Q: What is the target, and where does the binder sit on it?

A: It is a LUD domain-containing protein. The site combines a helix face, the edge of a strand and the neighbouring loops. Every structure and binding outcome here is computed, and none is measured.

Q: The target sequence is: MSVEPIATFESSLEDVGVELVRTTADEFESSLAPLLDSPAVGAPLPFENLSLPDTVETEPSVADLEAASTGVTAAGYGIADYGSVVIQGGANGEEPVSLYVDEHVAVVAASDILPDMDATFDRLAEDIRGGTGQAIIATGPSATADMGGLVKGAHGPIDVTVVLLEDR

The starting minibinder, 75 residues long, is: SIKDLTRDEIFFNLDEKIIFPMDTILRNQKELNIFAVKIIDYVDKDGILIIKLIIFYKNKKGESYKKTKEYKGIN

Structure prediction before any mutation:
């Protein structure tokens, strides 16, 4: 008998200090709204019939990224054992949107929560062979204050929320 | 030698050389103060799999660092 990946994911998220918000496509806008602090930036979401509100800037400048309070991205999948999300792409600015902001909101489908590293590696290898550029495995908020990095402002978020789409 | 192994043995070697080190990093990220791991390259050439990572972490003073790691396995 296997442990339910969603229950494991929720427990792991709690252990790393990440809030889990369960929602559906129909309730997404109302669930997301209270999580957004202005200024908000985001990467376009790949989920059918979901979009970010107009208040979220999806083509942010460097100045927008440096000023942003909340960054919203999709995650291609979650890793239940670690309480991690995997953010794919990079063509739409997912890295700075997730790592430069104070608050990161990651939107992930329930069907994309994987149990462990073995399952994650299989998915990751397939995605990389399929031609996606880069993947970011993000786990929990940064434990301490600011960080240096390749790009100015890359400090990791101080708050992370995962929005789980239970009907996807 | 390890290079003459069957597919099952090659897969086991891949687990040992790539999957196990990645699992070790991700399971210890809180202790190591790692907040992100970026996969920047994946090369599968002539039966050799190479994965390059950037590990984003903070020291005890909260100063940010990154470190590049490369892992090679036999596919």
């Amino acid at each position: 008998m296997s442990v339910e990946p969603i229950a494991t994911f929720e427990s792991s998220l709690e252990d790393v200090g990440v809030e889990l918000v369960r929602t559906t496509a129909d309730e997404f806008e109302s669930s997301l709204a209270p999580l957004l602090d202005s200024p908000a930036v985001g990467a376009p979401l790949p989920f059918e019939n979901l979009s970010l509100p107009d208040t979220v800037e999806t083509e942010p400048s460097v100045a927008d990224l440096e000023a942003a309070s909340t960054g919203v991205t999709a995650a291609g999948y979650g890793i239940a054992d670690y309480g991690s999300v995997v953010i794919q792409g990079g063509a739409n600015g997912e890295e700075p949107v997730s790592l430069y902001v104070d608050e990161h909101v990651a939107v992930v489908a329930a069907s994309d929560i994987l149990p462990d590293m073995d399952a994650t590696f299989d998915r990751l290898a397939e995605d990389i062979r399929g031609g996606t550029g880069q993947a970011i495995i993000a786990t929990g908020p940064s434990a301490t204050a600011d960080m240096g990095g390749l790009v100015k402002g890359a400090h990791g978020p101080i708050d992370v929320t995962v929005v789980l789409l239970e009907d996807r | 030698s390890i290079k003459d192994l069957t597919r099952d043995e090659i897969f086991f070697n891949l687990d040992e050389k790539i999957i196990f080190p990645m699992d070790t990093i991700l399971r210890n990220q809180k202790e190591l103060n790692i907040f992100a791991v970026k996969i920047i390259d994946y090369v599968d050439k002539d039966g050799i799999l190479i994965i390059k990572l950037i590990i984003f972490y903070k020291n005890k003073k909260g100063e940010s660092y990154k470190k590049t790691k490369e892992y090679k396995g036999i596919n």

How do they meet?

A: The binder's first helix lies against target Tyr82 and Met117, while its first strand pairs with the backbone of target Ala135 and Ile137. Each round edits the parent sequence, meaning the best design so far.

Q: What does I19V do?

A: Predicted binding is about the same, so the parent sequence stays. Binder Ile19, in the first helix, only grazes target Met117 and Asp118, and the shorter valine has no lasting contact. The pose shifts: binder Leu26 trades target Tyr82 and Ile137 for Phe121, among other exchanges that may cancel out.

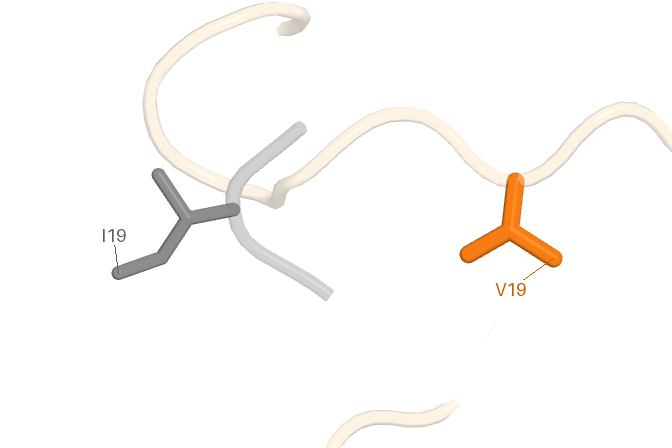
I19V, with the old side chain gray and the new one orange; target residues, blue in close-ups, are too distant to appear. The close-ups each come from a single predicted structure, whose polar contacts are dashed; a bond that most other predictions lack is treated as absent in the text.

Q: And D15K, in the same helix?

A: It is predicted to bind more tightly and becomes the parent sequence. Binder Asp15 has no stable partner, whereas Lys15 forms salt bridges with target Asp118 and Asp122 and rests against Phe121. A positive charge probably suits this acidic stretch better than a negative one. Elsewhere, binder Lys30 gains a hydrogen bond to the backbone of the target's own Asp15.

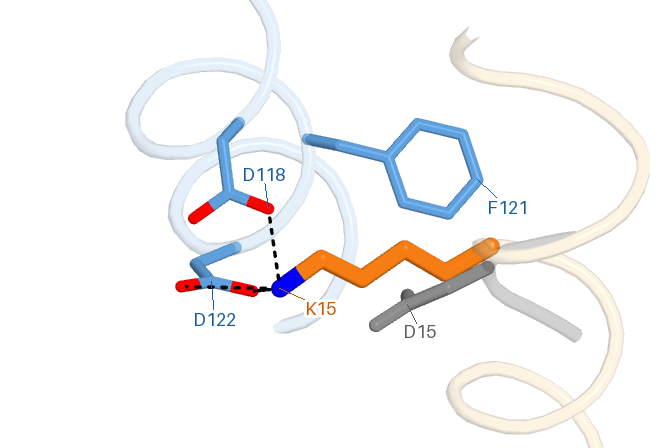
D15K beside target Asp118, Phe121 and Asp122.

Q: How does N33F fare?

A: It brings a large predicted loss. Binder Asn33 sits in a loop, just brushing target Ala143, and with phenylalanine the complex has no reliable modelled arrangement. That faint contact does not explain so large an effect.

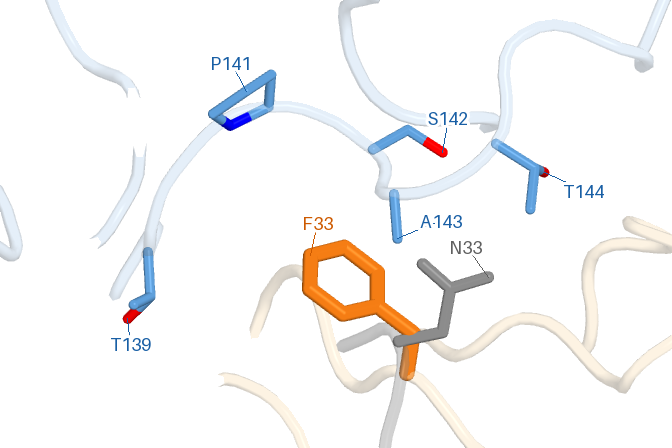
N33F with target Thr139, Pro141, Ser142, Ala143 and Thr144.

Q: What about L26I?

A: The modelled interaction gets weaker. From the binder helix, Leu26 reaches target Tyr82, Met117 and Ile137, while isoleucine keeps only Tyr82. The two are equal in size, but isoleucine branches nearer the backbone, which may fit this hydrophobic patch less well.

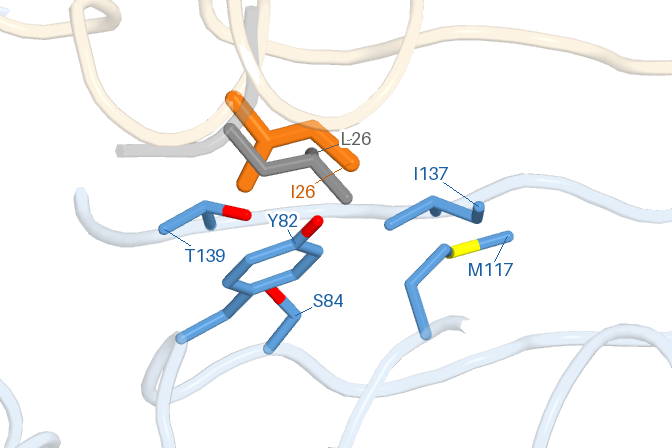
L26I among target Tyr82, Ser84, Met117, Ile137 and Thr139.

Q: What happens with K30M?

A: It is predicted to bind far more weakly. Lys30, in the binder helix, hydrogen-bonds to the backbone of target Asp15 and lies against Val16. Methionine cannot donate that bond and finds no consistent partner. The pose also shifts, so the lysine may help hold the helix in place.

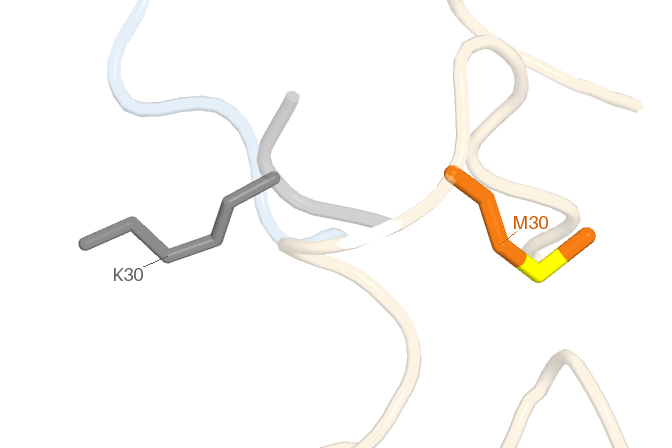
K30M, with no target residue near enough to draw.

Q: And K15G?

A: The predicted effect is strongly negative. Binder Lys15 engages target Asp118, Phe121 and Asp122, whereas the glycine variant cannot be placed with confidence. Glycine has no side chain for those contacts and tends to loosen helices, and either could contribute.

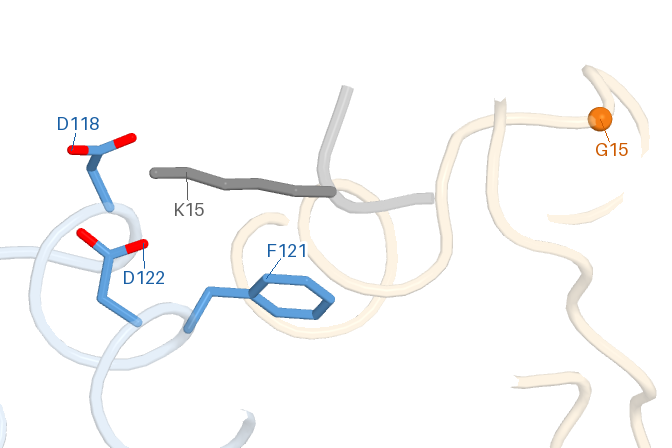
K15G with target Asp118, Phe121 and Asp122.

Q: What comes of D23P?

A: This round gives a predicted loss. Binder Asp23 touches target Tyr82 and hydrogen-bonds to it, and proline keeps the contact without the bond. Binder Met22, Arg27 and Lys30 lose interactions too, suggesting that proline, which lacks a backbone NH, disturbs the surrounding helix.

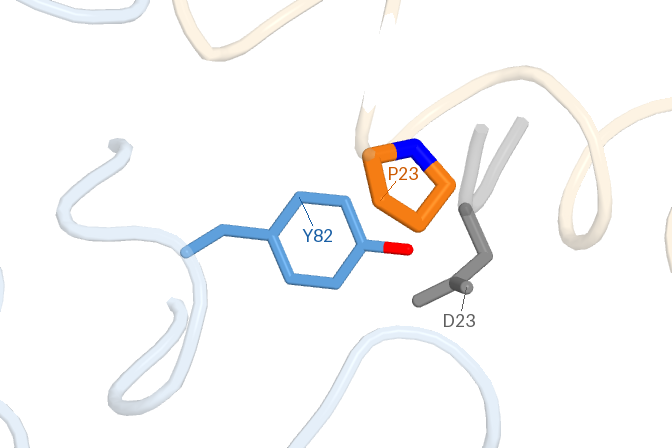
D23P next to target Tyr82.

Q: What about R27L and Q29Y together?

A: The modelled interaction gets much weaker. In the parent helix, Arg27 forms a salt bridge with target Asp81 and leans on Tyr82, while binder Gln29 meets target Thr139. The variant has no dependable pose. Lost charge or added bulk could be responsible, but this round cannot separate them.

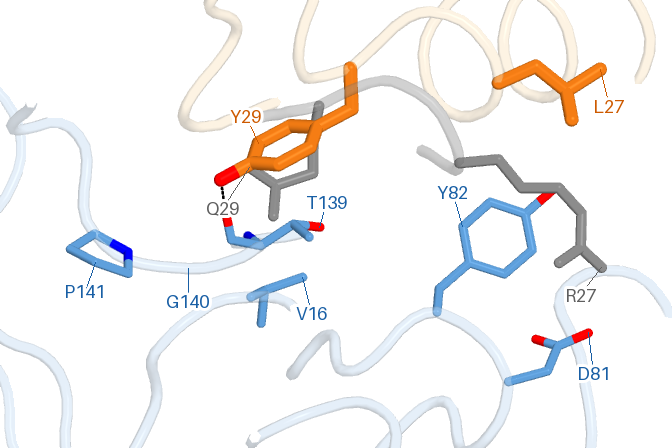
R27L and Q29Y with target Val16, Asp81, Tyr82, Thr139, Gly140 and Pro141.

Q: How does N33Y compare with the parent sequence?

A: It is predicted to bind much more weakly. As with phenylalanine, binder Asn33's light contact with target Ala143 gives way to an uncertain complex. Both results suggest that this loop position lacks room for a ring, or needs a backbone shape that asparagine adopts more readily.

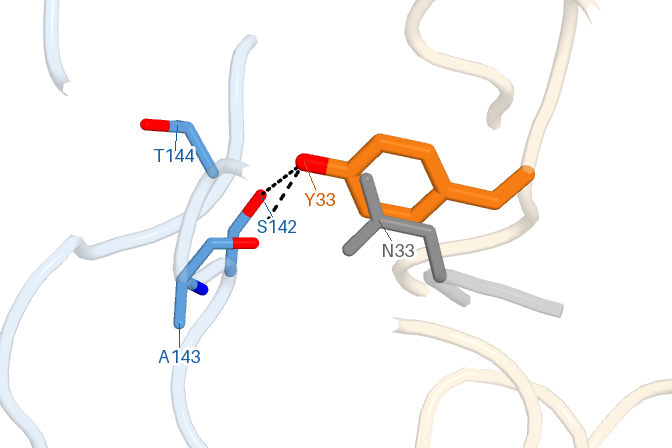
N33Y near target Ser142, Ala143 and Thr144.

Q: And Q29L?

A: The predicted effect is negative. Glutamine and leucine both rest against target Thr139, so the local contact does not explain it. The losses appear farther along the helix, including the salt bridge from binder Asp8 to target Arg129.

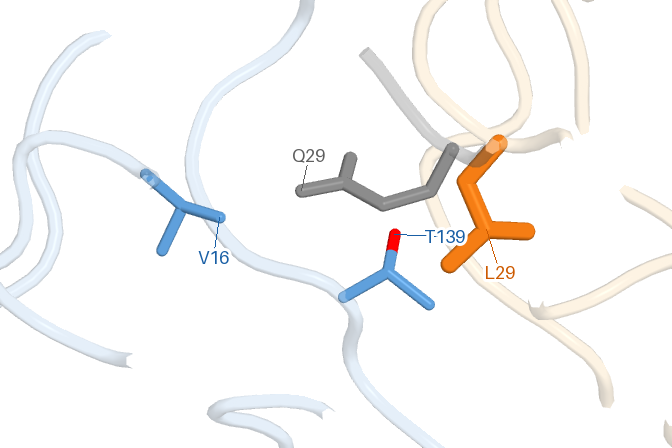
Q29L with target Val16 and Thr139.

Q: What does R27Y do?

A: It causes a large predicted loss. Tyrosine cannot replace binder Arg27's salt bridge to target Asp81, and no trustworthy pose shows whether contact with target Tyr82 survives. Both variants lacking this arginine fare badly, which suggests that its long, charged side chain matters in this parent sequence.

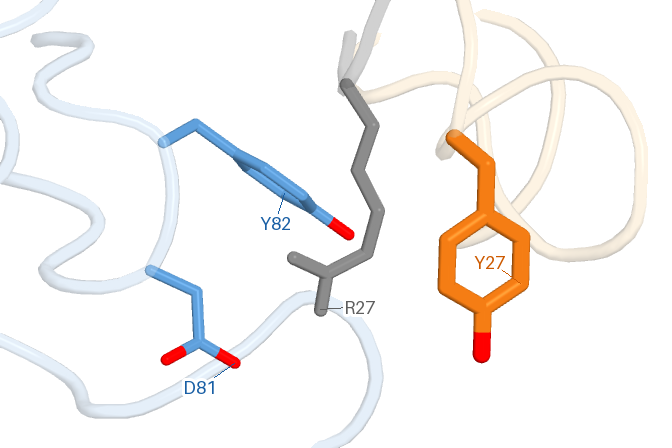
R27Y beside target Asp81 and Tyr82.

Q: What about F35M, in the first strand?

A: It is predicted to bind more weakly. Binder Phe35 lies against target Ala154, His155 and Gly156, and its backbone hydrogen-bonds to target Thr139. Methionine retains only His155 and Gly156. The rigid ring may seat the strand so that those backbone bonds can form.

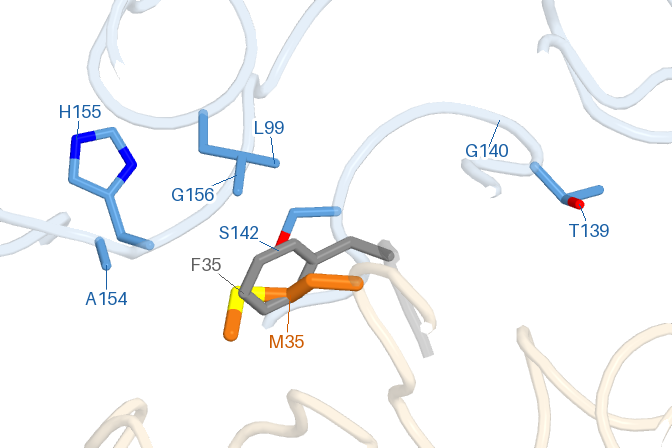
F35M with nearby target residues, including Thr139, Ala154, His155 and Gly156.

Q: What about F11A and I18L together?

A: The modelled interaction gets much stronger, and both helix edits enter the parent sequence. Binder Phe11 contacts target Ala125 and Ile128, while alanine only skims Phe121, Asp122 and Ala125. Binder position 18 touches target Phe121 either way.

New contacts appear near the start of the binder: Ile2 meets target Ile128, the Leu5 backbone hydrogen-bonds to target Arg129, and Arg7 bonds to the backbone of target Asp122. Others go, including binder Arg27's salt bridge to target Asp81, so that bridge seems dispensable here. Removing the ring may let this end settle closer, but neither edit is tested alone.

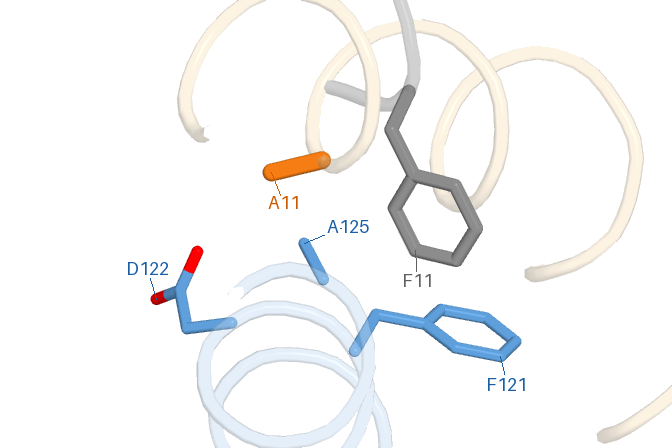
F11A with target Phe121, Asp122 and Ala125.

Q: How does D41T fare?

A: It gives a predicted gain and is carried forward. At this position in the binder's first strand, both residues touch target Ile128 and pair with the backbone of Gly133, so local contacts leave the gain unexplained. Threonine's preference for strands may help. Farther off, binder Lys58 gains a hydrogen bond to the backbone of target Thr144, and binder Glu63 meets target Met147.

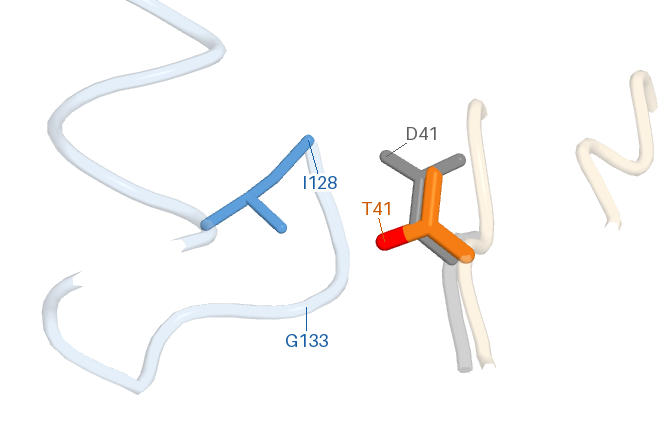
D41T beside target Ile128 and Gly133.

Q: And L18A?

A: Predicted binding is essentially unchanged, and the parent sequence keeps Leu18. Alanine still touches target Phe121, while binder Met22 and Ile39 pick up contact with target Ile137. Bulk at position 18 seems unnecessary, which hints, without proving it, that F11A matters more in the earlier pair.

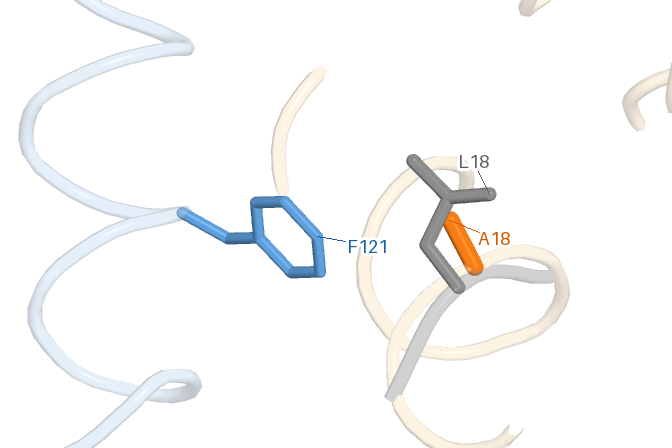
L18A against target Phe121.

Q: Which design comes out best overall?

A: The one carrying F11A, D15K, I18L and D41T. It is predicted to bind far more tightly than the start, with a confidently modelled interface. Its sequence is: SIKDLTRDEIAFNLKEKLIFPMDTILRNQKELNIFAVKIITYVDKDGILIIKLIIFYKNKKGESYKKTKEYKGIN

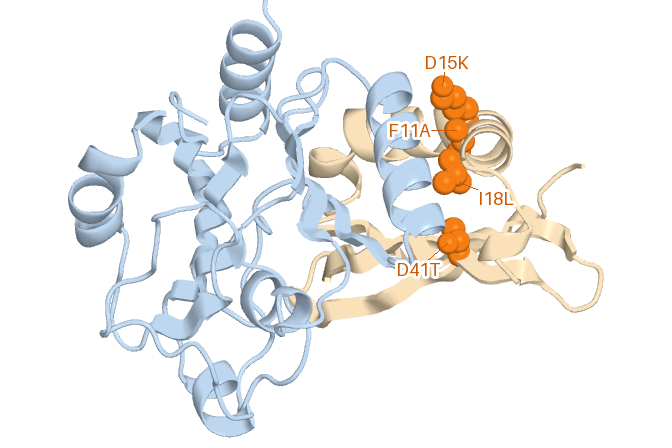
The whole final complex, with the target pale blue, the binder pale orange and the side chains that differ from the start as orange spheres.

Q: So what does this target want from a binder?

A: The predictions favor a strand paired along the target's strand edge, with a helix alongside. Binder Phe35, Val37, Ile39 and Thr41 supply the backbone pairing, with phenylalanine preferred to methionine at 35 and threonine to aspartate at 41.

On the binder helix, they favor Lys15 facing target Asp118 and Asp122, and Lys30 donating a hydrogen bond to the target backbone. Around target Tyr82, the preferred binder residues are hydrogen-bonding Asp23, hydrophobic Leu26 and long, charged Arg27. Glutamine does better than leucine at 29. A small residue at 11 is favored, at least together with I18L, while positions 18 and 19 tolerate trimming.

The predictions argue against aromatic rings at binder position 33, tyrosine at 27, glycine at 15, proline at 23, isoleucine at 26 and methionine at 30.